# Side-chain substitutions in a minibinder against a Pseudomonas transglycosylase

The target was a transglycosylase SLT domain-containing protein from Pseudomonas.

Target sequence: MKKLSLLLLLAGVLTEMSSAAHADCFADAAARYRVSEKLLRAIQVTENRPGKADAVSPKNSDGSWDIGLMQINSSWLPALSKYGIGEKELLDRCVSANVGAWILASNIASHGHVWKAVGAYNSPNEKSQRIYIQKVMSNYGGL

Starting binder sequence: MSKKRWKELLKHFAEFDKIADKFDKKLERLKKTYGKNSPEVKKVKKEKKKPEDKFYDIPEEYFPV

Here is the predicted structure of the unmutated complex.
Amino acid sequence: MKKLSLLLLLAGVLTEMSSAAHADCFADAAARYRVSEKLLRAIQVTENRPGKADAVSPKNSDGSWDIGLMQINSSWLPALSKYGIGEKELLDRCVSANVGAWILASNIASHGHVWKAVGAYNSPNEKSQRIYIQKVMSNYGGL
Amino acid sequence: MSKKRWKELLKHFAEFDKIADKFDKKLERLKKTYGKNSPEVKKVKKEKKKPEDKFYDIPEEYFPV
Repeated sequence: MKKLSLLLLLAGVLTEMSSAAHADCFADAAARYRVSEKLLRAIQVTENRPGKADAVSPKNSDGSWDIGLMQINSSWLPALSKYGIGEKELLDRCVSANVGAWILASNIASHGHVWKAVGAYNSPNEKSQRIYIQKVMSNYGGL
Repeated sequence: MSKKRWKELLKHFAEFDKIADKFDKKLERLKKTYGKNSPEVKKVKKEKKKPEDKFYDIPEEYFPV
């Protein structure tokens, strides 16, 4: 699936979430972007074990920071702003789950391997990716 | 997941880390000598791809998603 098609799906997220505020966000996000729900939940636990929707990280070494339930990196904000999704919106559980699923789906399309895509969710550095993958696999096995 | 299956996965990661480190050290040397876009660097990147693909196939086999 091409990145443009994935971005168009993202444009409807805010509208649909207003209508279905009490739906299971992870199941819906996983279905919307055709990714494994169990894997998405494993990433969520790896990024944010307490599951706090208002979590905002300290700044990373490159000056970016990570926002919300799925710890969406601030570098995504320019692209997300086109769809009405800013830092405040990323503090919503369901917006964060949908954006996280979108990022994962984009990475799968780019890399051709699901676990490589999981590593890329965390870092462009290949060694850091392999460390992260082990953490996600550990949490995936516990779900 | 069983403790045995988990230990096998960690062993596969450690084995690939050793392979990747050897390729990455060679790539660093070649980049300094020939430049990052040189045919020499591109050739070694291509050689790394096969063991890399094999490594990522093994984790998916354990965690089919």

Every structure described here, and every gain, loss or lack of change, was computed rather than measured.

## Phe13 to Met

Phe13, in the binder's first helix, lay against target Arg130, Ile133, Gln134 and Met137. With Met in its place, computed binding went down sharply, and the starting design remained the baseline.

Met13 kept the other partners but lost target Arg130. That arginine also lost contact with binder Phe55 and came near the like charge of binder Lys48. A narrow, flexible chain probably could not cover the surface that the ring had spanned.

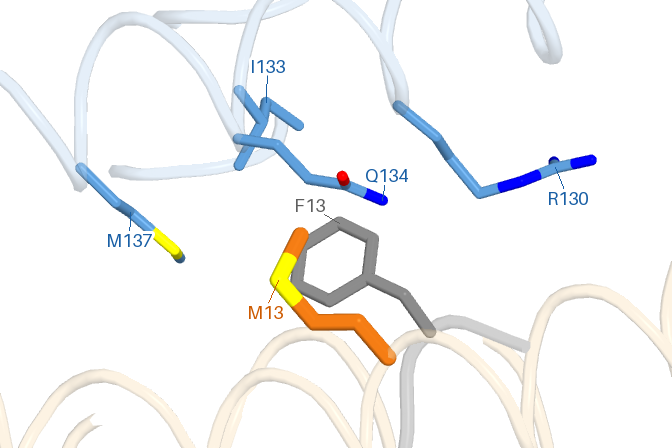
Phe13 to Met, with the old side chain in gray, the new one in orange, and target Arg130, Ile133, Gln134 and Met137 in blue. Each close-up shows one of several predicted models, with close polar atoms joined by dashes; the description keeps to bonds found in a majority of the models.

## Phe55 to Glu

In the binder's second helix, Phe55 rested on target Arg130. Its substitution by Glu was strongly disfavored by the calculation and was dropped.

The variant could not be placed reliably on the target. Although Glu can pair with Arg, this site may depend on a flat ring shielding the long arginine side chain.

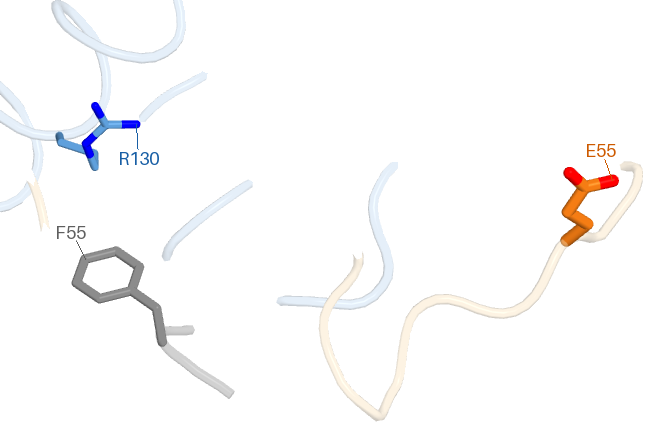
Phe55 to Glu beside target Arg130, with the variant superimposed on the baseline pose.

## Met1 to Val

The binder's first residue, Met1, only grazed target Gly141. Changing it to Val had an essentially neutral predicted effect, so the baseline stood.

Val1 made no lasting contact, although binder Val65 gained one with target Leu39. The first side chain appeared to contribute little.

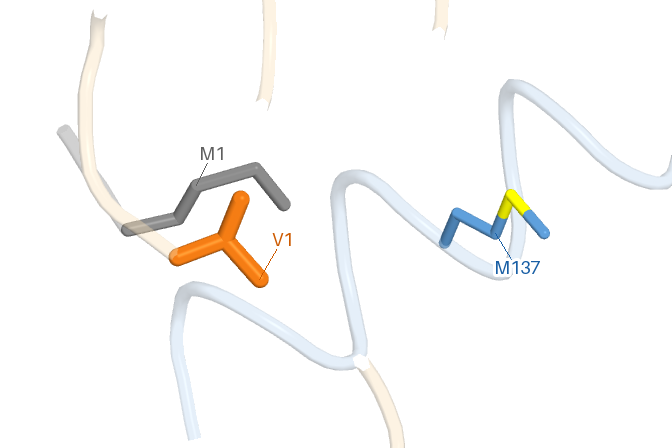
Met1 to Val, shown with target Met137.

## Tyr56 to Glu

Tyr56, in the binder's second helix, nestled among target His113, Trp115, Lys116 and Ile133. When it became Glu, the modelled interaction got much weaker, and Tyr was retained.

No dependable arrangement of the complex emerged. Glu probably lost the ring's broad packing while placing a charge beside the nonpolar Trp115 and Ile133 of the target.

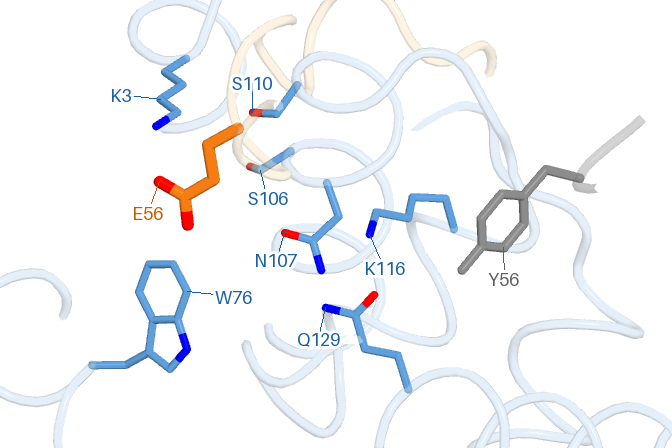
Tyr56 to Glu, overlaid on the baseline pose, with target residues including Asn107, Ser110, Lys116 and Gln129.

## Phe13 to Trp

This variant enlarged binder Phe13, the ring against target Arg130, Ile133, Gln134 and Met137, to Trp. The predicted effect was strongly negative, and the baseline was unchanged.

The binder's placement became uncertain. Taken with the Met variant, this suggested that the site selects for shape, since neither hydrophobic nor aromatic character was enough.

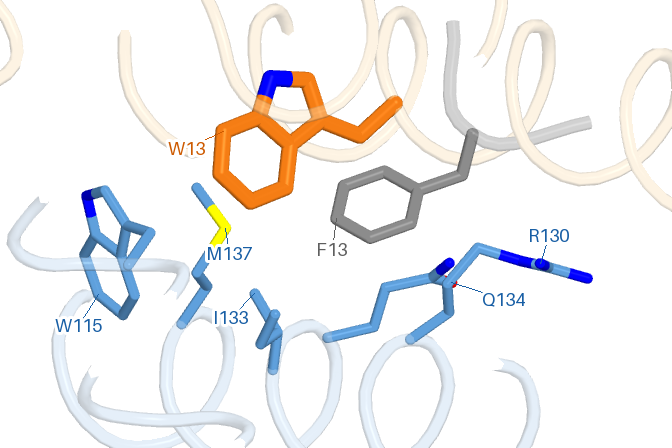
Phe13 to Trp among target Trp115, Arg130, Ile133, Gln134 and Met137.

## Tyr56 to Trp

Trp replaced binder Tyr56, which had touched target His113, Trp115, Lys116 and Ile133. Computed binding went down, though less than with Glu, and the variant was set aside.

Trp56 kept target Lys116 and Ile133, left Trp115, formed a backbone hydrogen bond with His113, and met Glu126 through both packing and a hydrogen bond. The binder shifted, gaining contacts through its Trp6, Leu9 and Glu52, but its Lys48 lost a salt bridge to target Glu126 and its Asp53 lost a hydrogen bond to target His113. The larger ring seemed to fit only by displacing its neighbors.

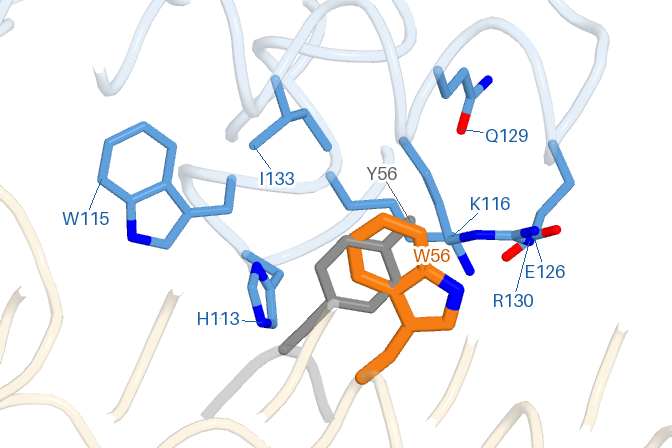
Tyr56 to Trp, with target residues including His113, Trp115, Lys116, Glu126 and Ile133.

## Phe13 to Arg

Binder Phe13, seated on the target helix from Arg130 to Met137, was changed to Arg. The calculation heavily disfavored this substitution, and Phe stayed.

No convincing pose was found. A positive charge would probably be repelled by target Arg130 and poorly solvated against Ile133 and Met137.

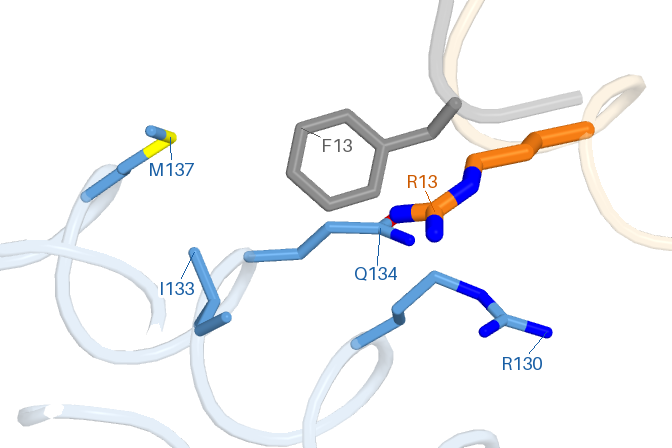
Phe13 to Arg, superimposed on the baseline pose, with target Arg130, Ile133, Gln134 and Met137.

## Leu10 to Ala

Leu10, in the binder's first helix, lightly brushed target Gln134. Shortening it to Ala left computed binding about level, and the change was not adopted.

Ala10 made the same marginal contact, suggesting that the rest of the leucine added little.

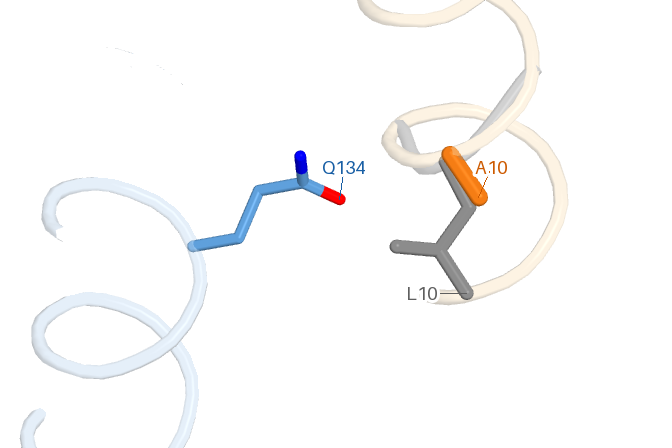
Leu10 to Ala near target Gln134.

## Phe63 to Met

Phe63, in the binder's C-terminal loop, leaned on target Trp115, Met137 and Tyr140. With Met at this position, the modelled interaction got stronger, and the variant became the baseline.

Met63 touched the same residues, so the contacts alone did not explain the gain. A flexible nonpolar chain may have settled among these bulky groups more easily than a rigid ring.

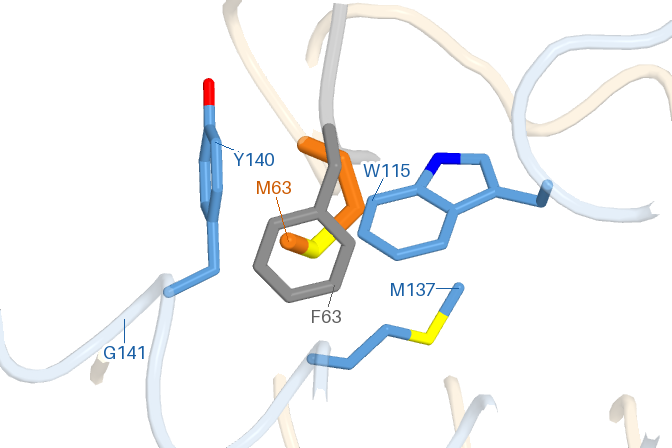
Phe63 to Met with target Trp115, Met137, Tyr140 and Gly141.

## Phe16 to Trp

Phe16, in the binder's first helix, lay against target Arg130. Substituting Trp had a large negative predicted effect relative to the Met63 baseline, which was kept.

Trp16 still touched target Arg130 and added a hydrogen bond to Glu126, but the binder moved. Its Trp6 changed partners, and its Phe13 lost target Arg130 and Gln134. The new bond probably could not repay the disturbed packing.

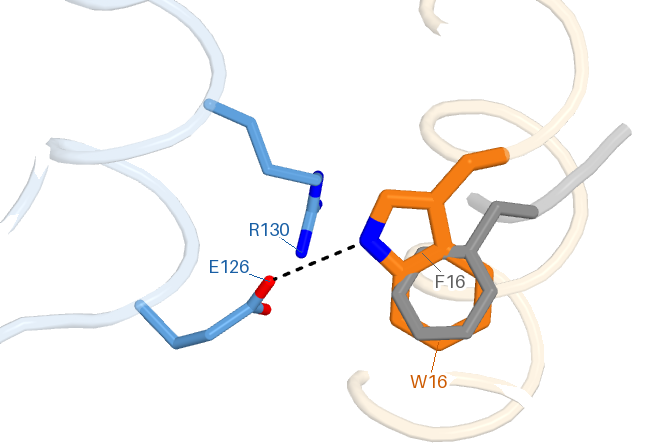
Phe16 to Trp beside target Glu126 and Arg130.

## Ser2 to Thr

Ser2, just ahead of the binder's first helix, had no persistent contact with the target. On its change to Thr, computed binding went down steeply, and Ser was retained.

Thr2 had no stable partner either, so the contacts left this result unexplained.

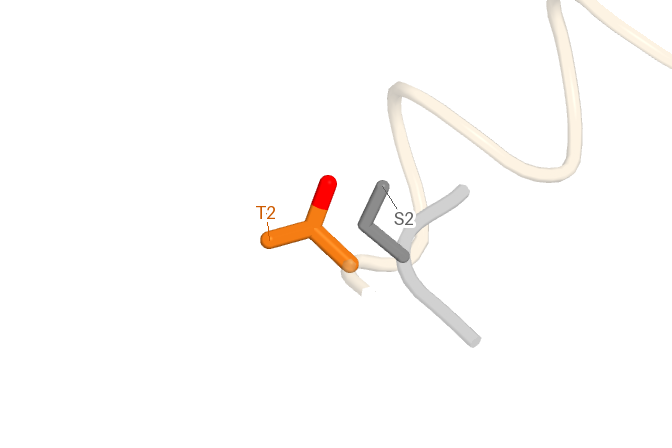
Ser2 to Thr, with no target residue near enough to draw.

## Lys7 to Asn

Lys7, in the binder's first helix, did not consistently touch the target. The Asn variant was strongly disfavored by the calculation and was discarded.

Its pose was uncertain, and Lys7 had no direct contact whose loss could explain this. Asn is a poorer helix former than Lys and may have unsettled the helix.

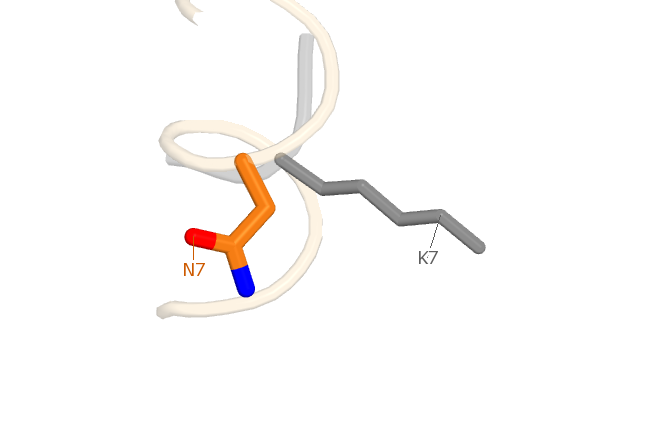
Lys7 to Asn, overlaid on the baseline pose, with no target residue within drawing range.

## Glu52 to Ser

Glu52, in the binder's second helix, formed a salt bridge with target Lys116 while lying near the like charge of target Glu126. Replacing it with Ser made the modelled interaction much weaker, so the baseline held.

Ser52 hydrogen-bonded to target Glu126, but the salt bridge was gone. Despite new contacts from binder Tyr56, Tyr62 and Pro64, binder Phe13 lost target Arg130 and Ile133, and binder Asp53 lost its bond to target His113. Relieving the repulsion apparently cost more than it returned.

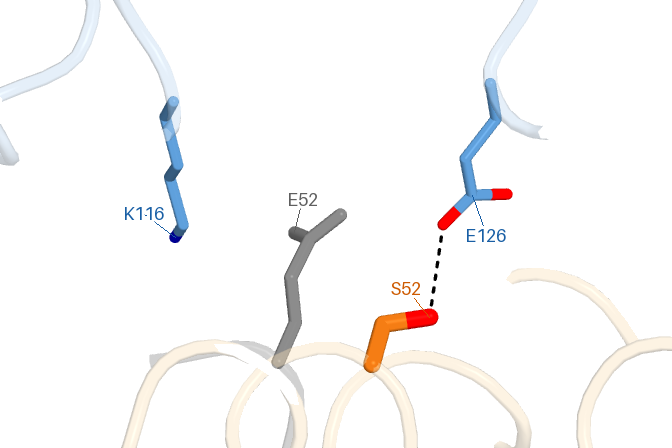
Glu52 to Ser with target Lys116 and Glu126.

## Lys48 to Glu

This substitution reversed the charge of Lys48, in the binder's second helix, which had a salt bridge to target Glu126. The predicted effect was severely negative, and Lys stayed.

The variant had no well-defined position on the target. The likely cause was that an attractive pair had become two repelling carboxylates.

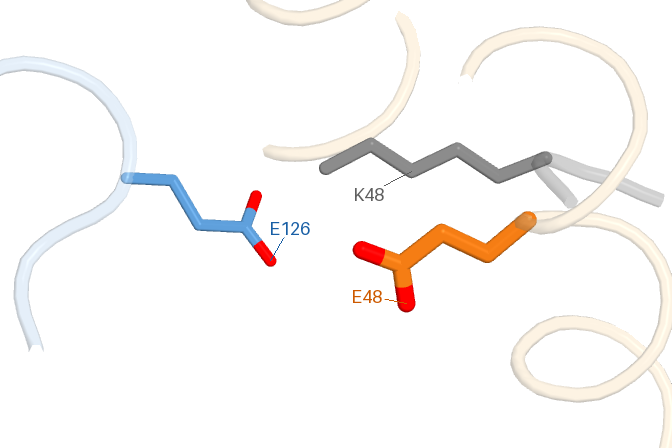
Lys48 to Glu near target Glu126, superimposed on the baseline pose.

## Pro59 to Leu

Pro59, late in the binder's second helix, had no regular partner on the target. When it became Leu, computed binding went up greatly. This variant, which also carried Met63, became the baseline.

Leu59 reached target Trp115 and Met137. Binder Ile58 gave up its contact with that tryptophan, but binder Met63 gained a backbone hydrogen bond to it, and binder Val65 settled against target Leu39 and Val114. Leu probably covered an underused hydrophobic surface, and removing proline's backbone constraint may also have helped seat the following loop.

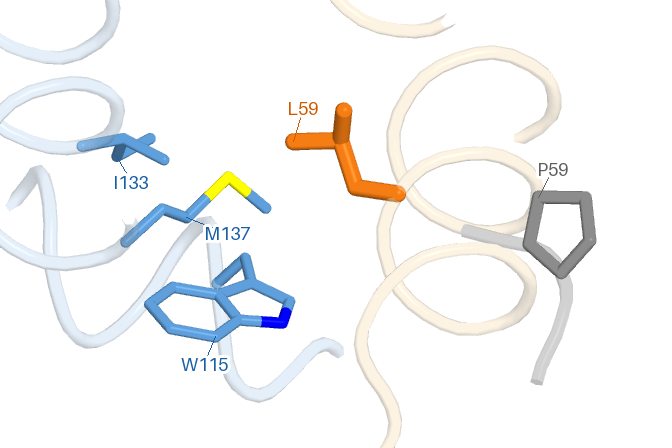
Pro59 to Leu with target Trp115, Ile133 and Met137, the earlier binder overlaid on the variant's pose.

## Leu10 to Ala alongside Leu59 and Met63

In this baseline, binder Leu10 rested more fully against target Gln134. Changing it to Ala again had a roughly neutral predicted effect, and Leu was kept.

Ala10 made no sustained contact, which suggested that this piece of packing was dispensable.

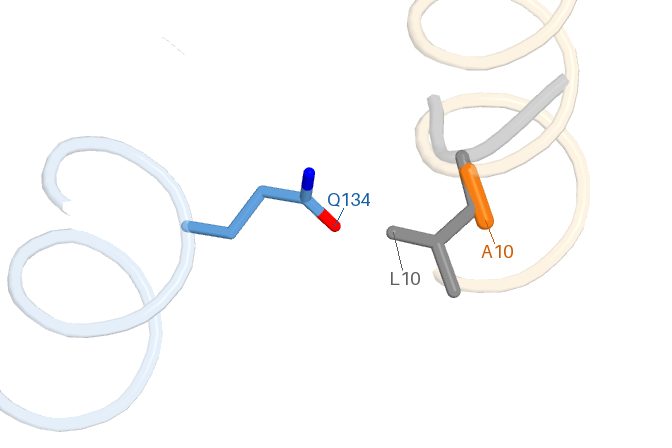
Leu10 to Ala, shown with target Gln134.

## Asp53 to Tyr

Asp53, in the binder's second helix, hydrogen-bonded to target His113. With Tyr there, the modelled interaction was about as strong as before, and the baseline was retained.

Tyr53 lay against the same histidine, while binder Asp57 supplied a new hydrogen bond to it. This exchange may have compensated for the lost carboxylate.

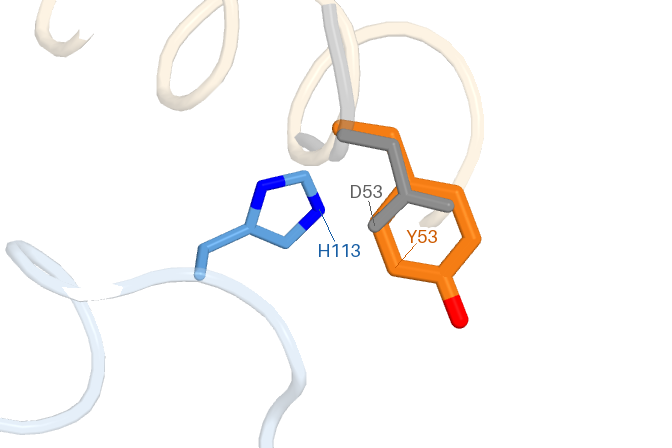
Asp53 to Tyr beside target His113.

## The resulting design and the target's preferences

The best design carried Phe63 to Met and Pro59 to Leu, and the calculation strongly favored it over the starting binder.

Final binder sequence: MSKKRWKELLKHFAEFDKIADKFDKKLERLKKTYGKNSPEVKKVKKEKKKPEDKFYDILEEYMPV

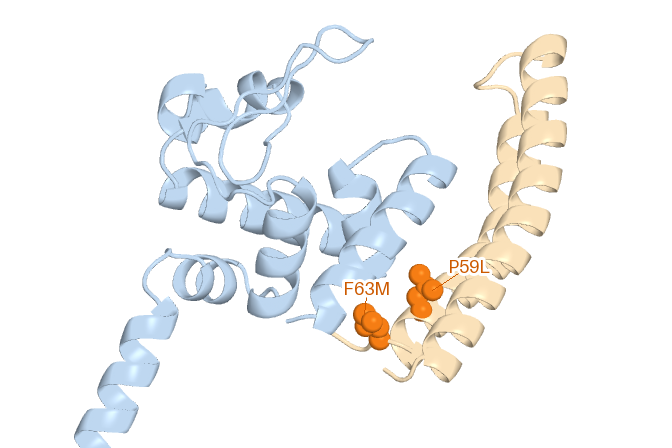
The whole final complex, with the target in pale blue, the binder in pale orange, and binder Leu59 and Met63 as orange spheres.

The predictions favored a binder that covered two adjoining target surfaces. Around target Arg130 and Ile133, they favored the original aromatic rings: binder Phe13, Phe16, Phe55 and Tyr56. Around target Trp115, Met137 and Tyr140, they favored flexible nonpolar chains, with Leu at binder position 59 and Met at 63. Beside this core, they favored complementary charges, binder Lys48 facing target Glu126 and binder Glu52 facing target Lys116. Binder Trp6, Asp17 and Val65 also made contacts but were never varied, while positions 1, 10 and 53 tolerated the substitutions tried.

The predictions argued against charge at binder positions 13, 55 and 56, Trp at 13, 16 and 56, Met at 13, and loss of the salt bridges at 48 and 52. They also favored keeping binder Ser2 and Lys7, a reminder that a residue without target contacts is not necessarily free to change.